Minibinder mutants against a Pseudomonas DUF1652 protein

The target is a DUF1652 domain-containing protein from an unclassified Pseudomonas.

Target sequence: MFLSALELRNIVESSFLPKRCQCTLSPDLSMTVKVYSDRETDHLDLMVTGINAKHLNGCREINDLIAGLRSEMQHREANRPLHPDRKAL

Starting binder sequence: SDEIRREIEEFFRFHIERLRTIMRQPEVSEKRKEEARRRILKIFRQFFRLYPEEAREALERILQ

The two are predicted to dock like this:
């Protein structure tokens, strides 16, 4: 199965709708995913960098990525600190 | 192939359920719902272009 970088970005960004999501790919195929809060316009509900996109070449791999990111976002919401200003790296 | 159809079917089921969930949320504006529908349908159209037989079979199995 083959997907373009644009198609992969659309899939990842669409997987967090209705939340606004920005997915970017660097030239070395390192992916960054930012999911923005619905309630706090300047706040990220999730930020993950350094995702290796070189092996995201099938529906299974993409589904696993999305499920992992959504699980991480839900875990962060459940354990949200009083001051959420920290790096996700 | 049957493996490709199965992968596409799993993928379509995931995004169909997400779209249904979005459409049921009253707090999501109609503009946002329309955007979600458009973007998710674009994903389906891409798979129909790349794997027309497998995507059709996958959708048929979902709609059974």
């Amino acid at each position: 199965m083959f997907l373009s970088a644009l198609e992969l970005r659309n899939i990842v960004e669409s997987s967090f709708l209705p939340k606004r999501c920005q997915c970017t790919l660097s030239p070395d195929l390192s992916m960054t995913v930012k999911v923005y809060s619905d309630r706090e316009t300047d706040h990220l509900d999730l930020m993950v960098t350094g995702i290796n996109a070189k092996h995201l070449n099938g529906c299974r791999e993409i589904n696993d990525l999305i499920a992992g990111l959504r699980s991480e976002m839900q875990h962060r919401e459940a354990n949200r600190p009083l001051h959420p200003d920290r790096k996700a790296l | 192939s049957d493996e490709i159809r199965r992968e596409i079917e799993e993928f379509f089921r995931f995004h169909i359920e997400r779209l249904r969930t979005i459409m049921r949320q009253p707090e999501v504006s109609e503009k946002r719902k329309e955007e979600a529908r458009r973007r998710i349908l674009k994903i389906f159209r891409q798979f129909f272009r790349l794997y027309p037989e497998e995507a059709r079979e996958a959708l048929e199995r979902i709609l059974q």

Every structure and outcome here is a computed prediction, and nothing has been measured.

1. F48V, in the binder's second helix, ranks better than the starting design. The start cannot be placed on the target with confidence, so F48 has no contacts to compare. The mutant does settle into a pose, but V48 makes no consistent contact with the target, and the contacts do not explain the gain. This becomes the best design so far, and V48 carries forward.

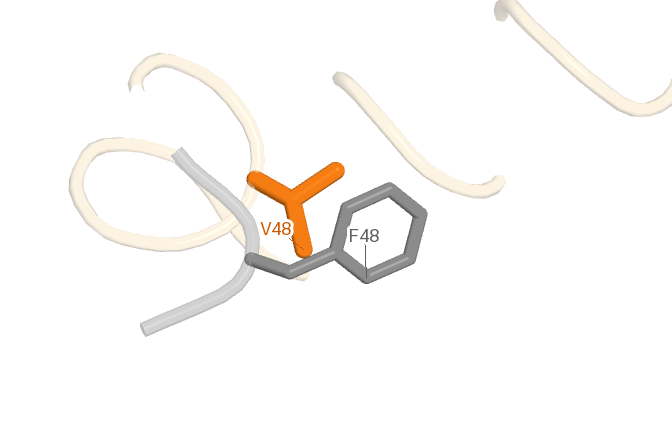
The F48V swap, with the old side chain gray and the new one orange; target residues, blue in the close-ups, are too distant to appear here. Throughout, dashed lines are the polar contacts of just the one model drawn; the description keeps to bonds found in a majority of the models.

2. I22Y, in the first helix, scores far below the best design so far. I22 rests against target L17 and P18, a nonpolar patch on a loop, and with tyrosine there the binder has no reliable placement. The patch probably suits a compact aliphatic side chain better than a long ring with a polar tip. I22 stays.

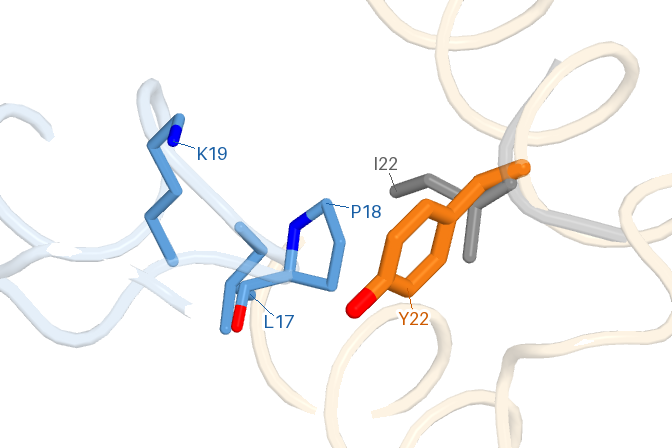
The I22Y swap beside target L17, P18 and K19, with the mutant overlaid on the earlier design's pose.

3. With R39Y in the second helix, the design ranks far worse. R39 forms a salt bridge with target E13, hydrogen bonds to target S14 and lies against target L17. The mutant's position on the target is uncertain. Tyrosine could supply some packing but has no positive charge to pair with the glutamate, a likely reason for the drop. R39 is kept.

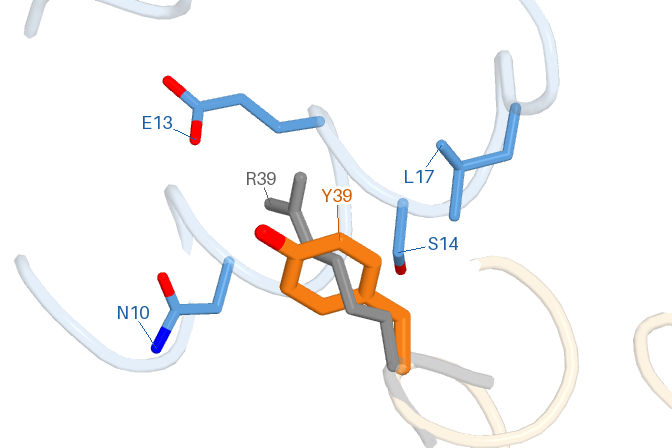
The R39Y swap with target N10, E13, S14 and L17.

4. R32E reverses a charge in the second helix and scores far below the best design so far. R32 donates a hydrogen bond to the backbone of target P18, whereas the mutant yields no dependable complex. Glutamate cannot donate that bond, and it may also be repelled by the nearby target D38. The swap is dropped.

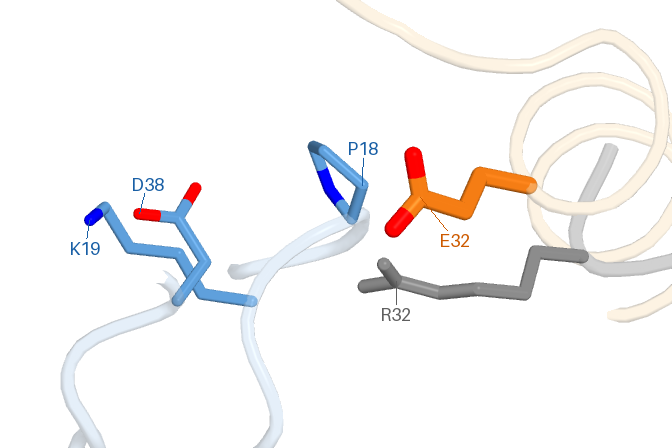
The R32E swap with target P18, K19 and D38.

5. Q25Y, in the loop between the binder's helices, ranks worse. Q25 only grazes target P18, and Y25 finds no lasting partner, so the larger side chain adds nothing to the interface. Elsewhere, binder F14 gains packing against target I66. These small changes give no clear reason for the decline. Q25 remains.

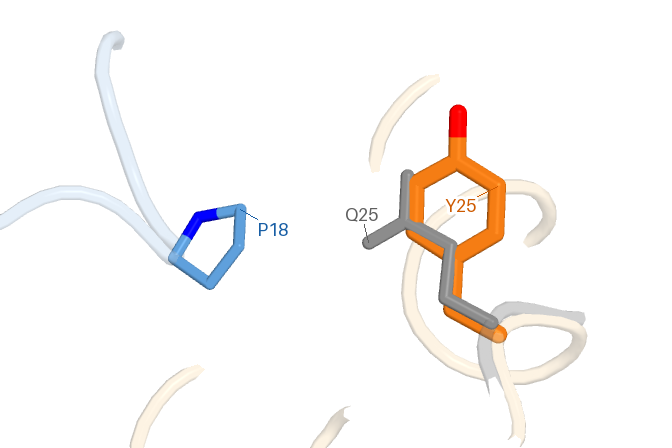
The Q25Y swap with target P18.

6. The second-helix mutant A36R ranks far worse. A36 just brushes target L17, and once it is arginine the binder cannot be docked with any certainty. A plausible reading is that a small side chain lets this helix sit near the target loop, where a long, charged one is hard to accommodate. A36 stays.

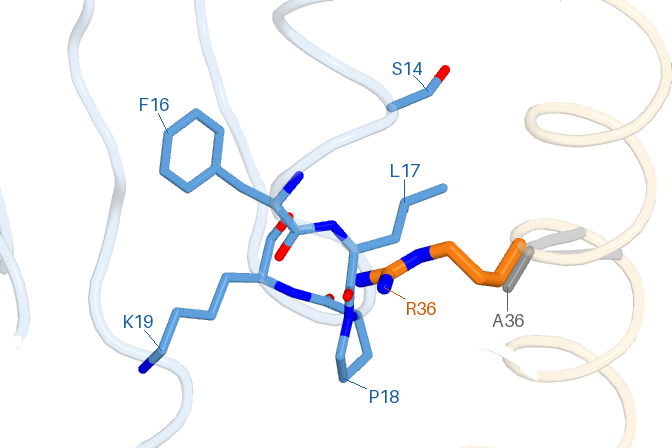
The A36R swap with target S14, F16, L17, P18 and K19, the mutant being superimposed on the earlier design's pose.

7. E7D, in the first helix, scores above the best design so far. Binder E7 forms a salt bridge with target R60. D7 instead packs against target C59 and R60, and its backbone hydrogen bonds to target N63. Aspartate keeps the charge and is one methylene shorter, which may let the helices sit together more easily in this version of the binder. The mutant is the new best design so far, carrying D7 and V48.

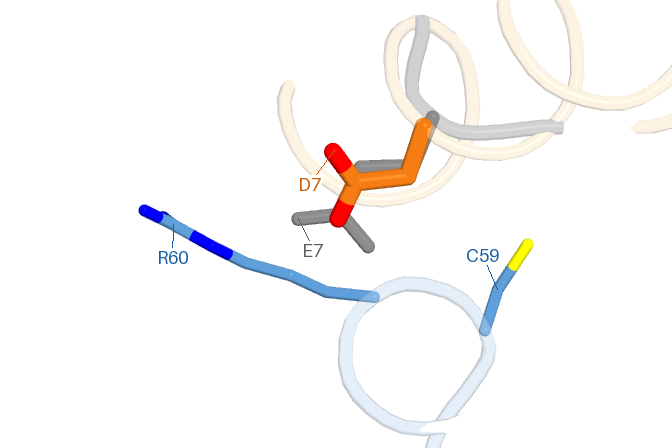
The E7D swap with target C59 and R60.

8. I8V, at the next position along, ranks far better. Both isoleucine and valine contact target C59, so the differences lie elsewhere. Binder Y51 now packs against target C59 and hydrogen bonds to its backbone. Meanwhile, binder F11 leaves target N63, and binder R39 loses its hydrogen bonds to target N10 and S14. Trimming a carbon from position 8 may make room for Y51 to close in on the cysteine. V8 joins D7 and V48 in the best design so far.

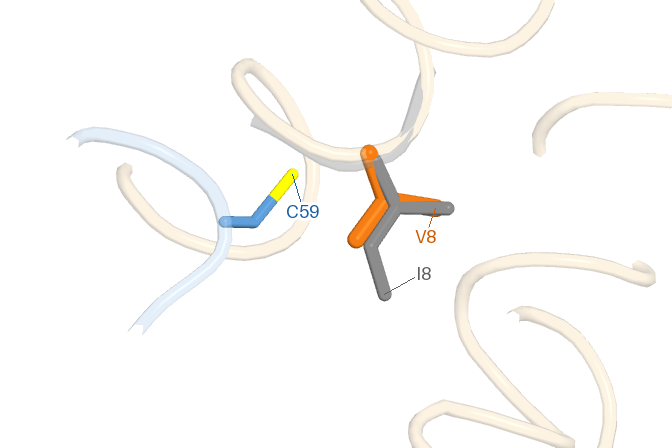
The I8V swap with target C59.

9. L50K, at the end of the second helix, scores far below that design. L50 lies against target F2 and L3. K50 still touches the leucine but trades packing on the phenylalanine for a hydrogen bond to its backbone. Binder F11 gains contact with target N63, and binder R18 bonds to the backbone of target S15. Lost are the contact of binder E10 with target N63, the salt bridge from binder R32 to target D38, and the bond from binder Y51 to the backbone of target C59. A charge beside this greasy patch seems to unsettle the wider interface. L50 is kept.

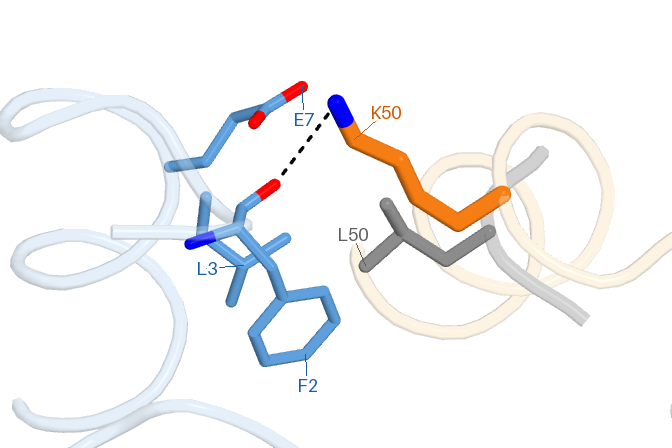
The L50K swap with target F2, L3 and E7.

10. R18Y in the first helix and L50M in the second, made together, rank far worse. R18 hydrogen bonds to the backbone of target S14 and L17 and touches target S15, although it sits near the like charge of target R70. L50 covers target F2 and L3. The double mutant has no trustworthy pose. A rigid ring at 18 or a more flexible chain at 50 could be responsible, but their effects cannot be separated. Neither swap is kept.

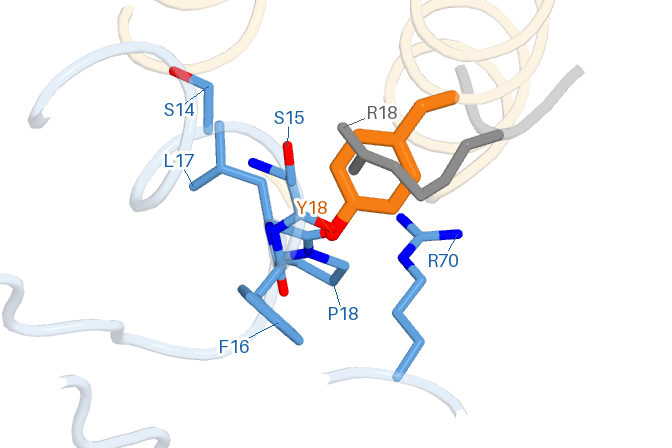
The R18Y swap with target S14, S15, F16, L17, P18 and R70.

11. E10Q, in the first helix, ranks about level with the best design so far. Glutamine lies against target N63 just as glutamate does. The two side chains are similar in shape, so the negative charge appears to matter little to this contact. The binder keeps E10.

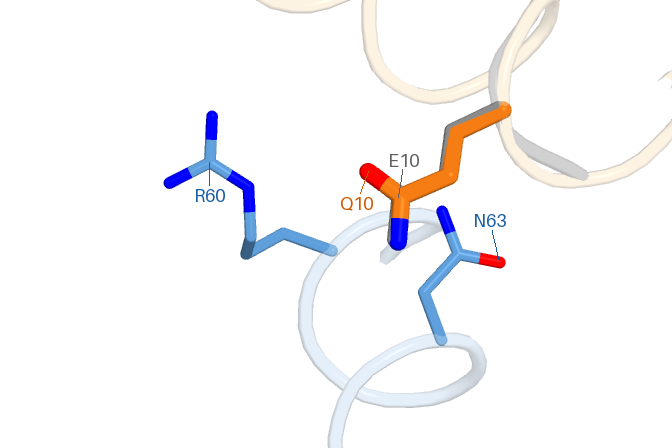
The E10Q swap with target R60 and N63.

12. The first-helix mutant F14A scores far below the best design so far. The F14 ring packs against target I66 and R70, and alanine holds no stable contact. New contacts join binder F11 to target N63, binder H15 to target S15 and binder R39 to target S14, while binder R18 loses its bond to the backbone of target S14. The additions apparently cannot replace a ring covering the nonpolar surface of this target helix. F14 stays.

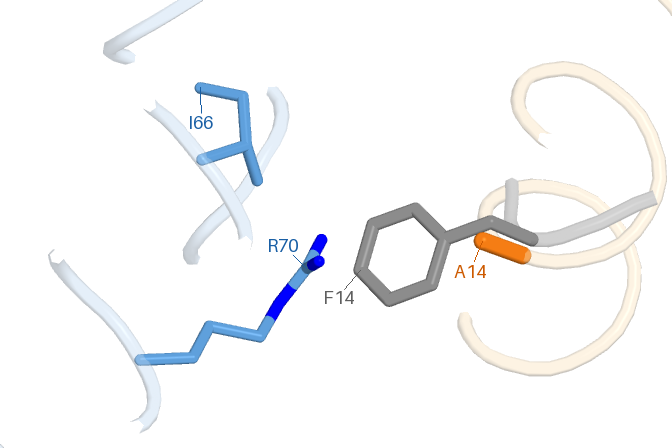
The F14A swap with target I66 and R70.

13. F14W puts a larger ring at the same position and ranks worse. W14 keeps the packing against target I66 and R70 and also reaches target S15, and binder R18 is no longer close to the charge of target R70. These changes look helpful and do not account for the result. Together with F14A, the mutant suggests that phenylalanine is near the preferred size, with extra bulk costing less than a missing ring. F14 is retained.

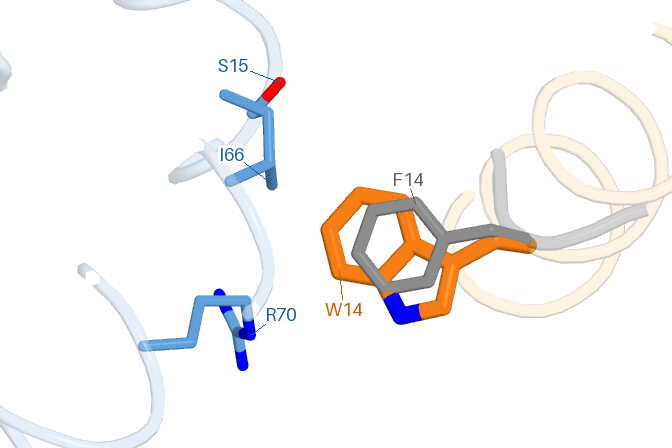
The F14W swap with target S15, I66 and R70.

14. With R32I in the second helix, the mutant scores below the best design so far. In that design, R32 bonds to the backbone of target P18 and forms a salt bridge with target D38. I32 only packs against the proline. Binder F11 gains contact with target I62, and binder R39 regains its hydrogen bonds to target N10 and S14. The drop is milder than for R32E, which fits a preference for positive over neutral over negative charge, though the two swaps are made in different backgrounds. I32 is not kept.

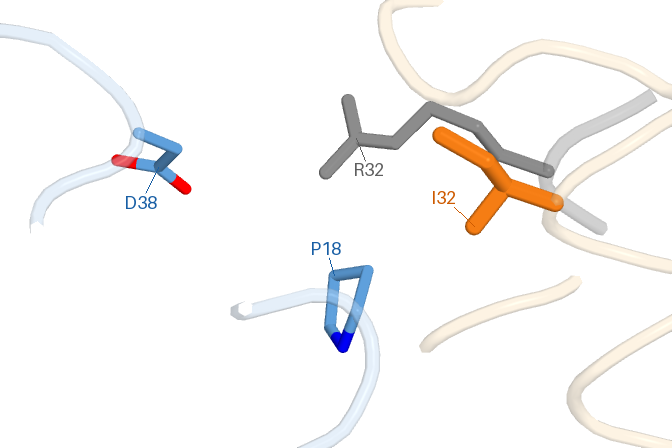
The R32I swap with target P18 and D38.

15. R18W, in the first helix, ranks worse. Tryptophan keeps a hydrogen bond to the backbone of target L17 and packs against target F16 and R70, but gives up arginine's contacts with target S14 and S15. Further along the helix, binder F11 picks up target I62 and binder V8 loses target C59. The bulky ring may shift the helix enough to outweigh any relief from removing a charge near target R70. The swap is dropped.

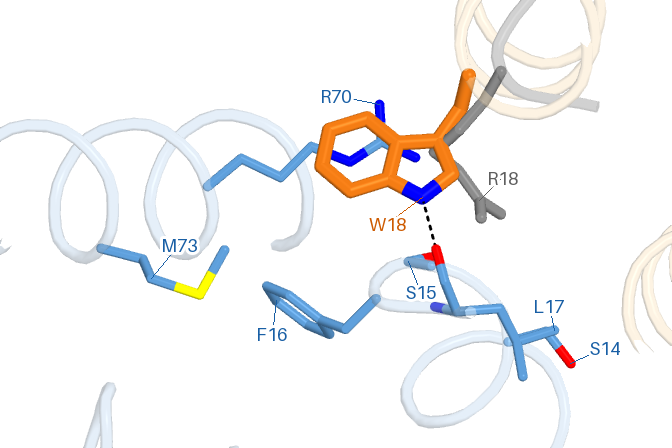
The R18W swap with target S14, S15, F16, L17, R70 and M73.

16. Y51I, in the loop after the second helix, scores below the best design so far. Y51 packs against target F2 and C59 and hydrogen bonds to the cysteine's backbone, while I51 has no persistent contact. Binder F11 gains target C59 and I62, and binder F14 gains target S15. However, binder R18 loses target S14 and S15, and binder A36 loses target L17. Isoleucine has no hydroxyl and is probably too short to stand in for the ring. Y51 stays.

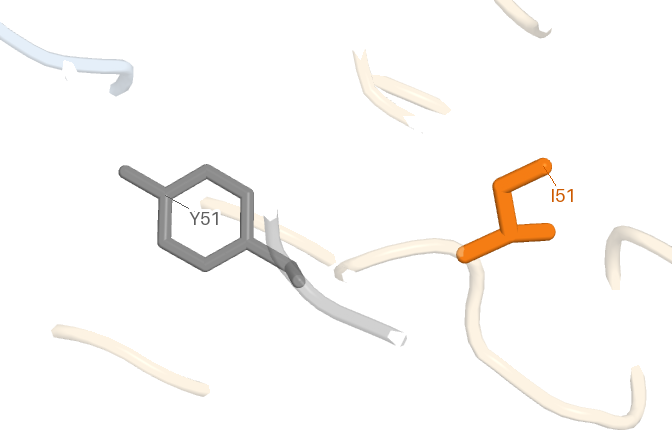
The Y51I swap, with the old binder overlaid on the new pose and no target residue near enough to draw.

17. D7E restores the starting residue in the first helix and scores about the same as the best design so far. Binder E7 keeps aspartate's packing against target C59 and R60 and its backbone hydrogen bond to target N63, and adds a further bond to that asparagine. The advantage of aspartate in mutant 7 therefore seems to depend on context, and may fade once the neighboring residue is valine. D7 remains.

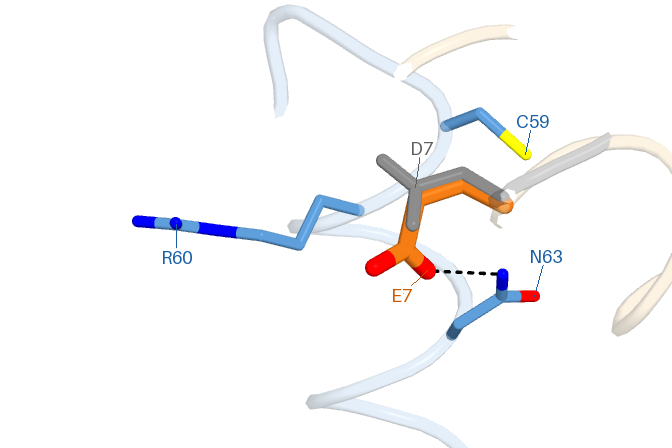
The D7E swap with target C59, R60 and N63.

18. R18L in the first helix and R32K in the second together rank better than the best design so far. L18 still touches target S15, but lacks arginine's bonds to the backbone of target S14 and L17 and its unfavorable charge near target R70. K32 has no regular contact, so the links to target P18 and D38 go. Binder F11 gains target I62, binder F14 gains target S15, and binder H15 switches from packing against that serine to hydrogen bonding with it. Leucine may relieve repulsion without the bulk of an aromatic ring, while lysine may preserve a useful positive charge. Neither is tested alone, so the gain belongs to the pair, and both are kept.

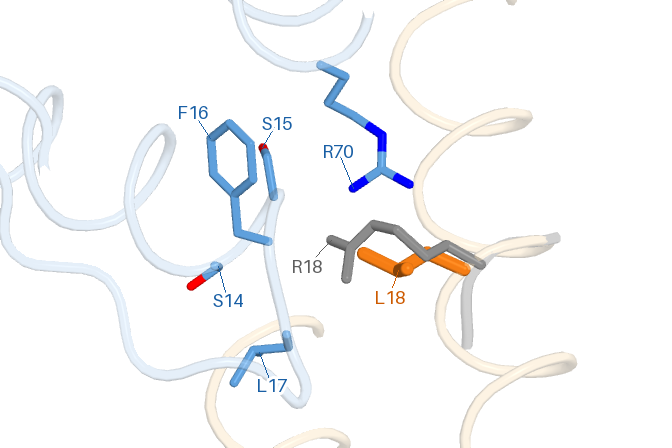
The R18L swap with target S14, S15, F16, L17 and R70.

Mutant 18 is the best design overall. It carries E7D, I8V, R18L, R32K and F48V, ranks far better than the start, and has a confidently predicted interface.

Final binder sequence: SDEIRRDVEEFFRFHIELLRTIMRQPEVSEKKKEEARRRILKIFRQFVRLYPEEAREALERILQ

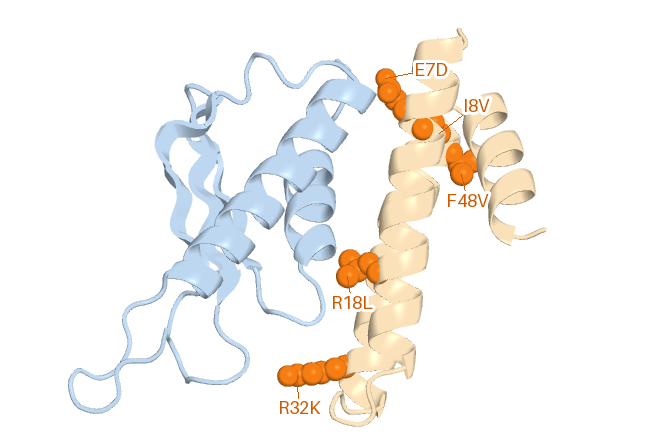
The whole final complex, with the target pale blue, the binder pale orange and the side chains that differ from the start as orange spheres.

The predictions favor a binder that covers this target's nonpolar patches with closely sized side chains. Around target F2, L3 and C59, that means valine at binder position 8, leucine at 50 and tyrosine at 51, which supplies both a ring and a hydrogen bond. Target I66 and R70 are best met by phenylalanine at binder position 14, and target L17 and P18 by isoleucine at 22, with a small residue at 36. Binder F11 and F47 against target I11, along with binder I40 and I43, complete the modelled core, though no swap tests them.

Among polar contacts, the predictions favor arginine at binder position 39, paired with target E13. Binder R49 pairs with target E7 and binder H15 bonds to target S15, both untested. Binder position 7 accepts either acid once V8 is present, and position 10 accepts glutamate or glutamine. Leucine at 18 and lysine at 32 are favored as a pair, and valine at 48 helps without a steady target contact.

The predictions argue against placing tyrosine at binder positions 22, 25 or 39, or tryptophan at 14 or 18. They also disfavor removing the ring at 14 or 51, putting a long positive side chain at 36 or 50, and removing or, above all, reversing the positive charge at 32.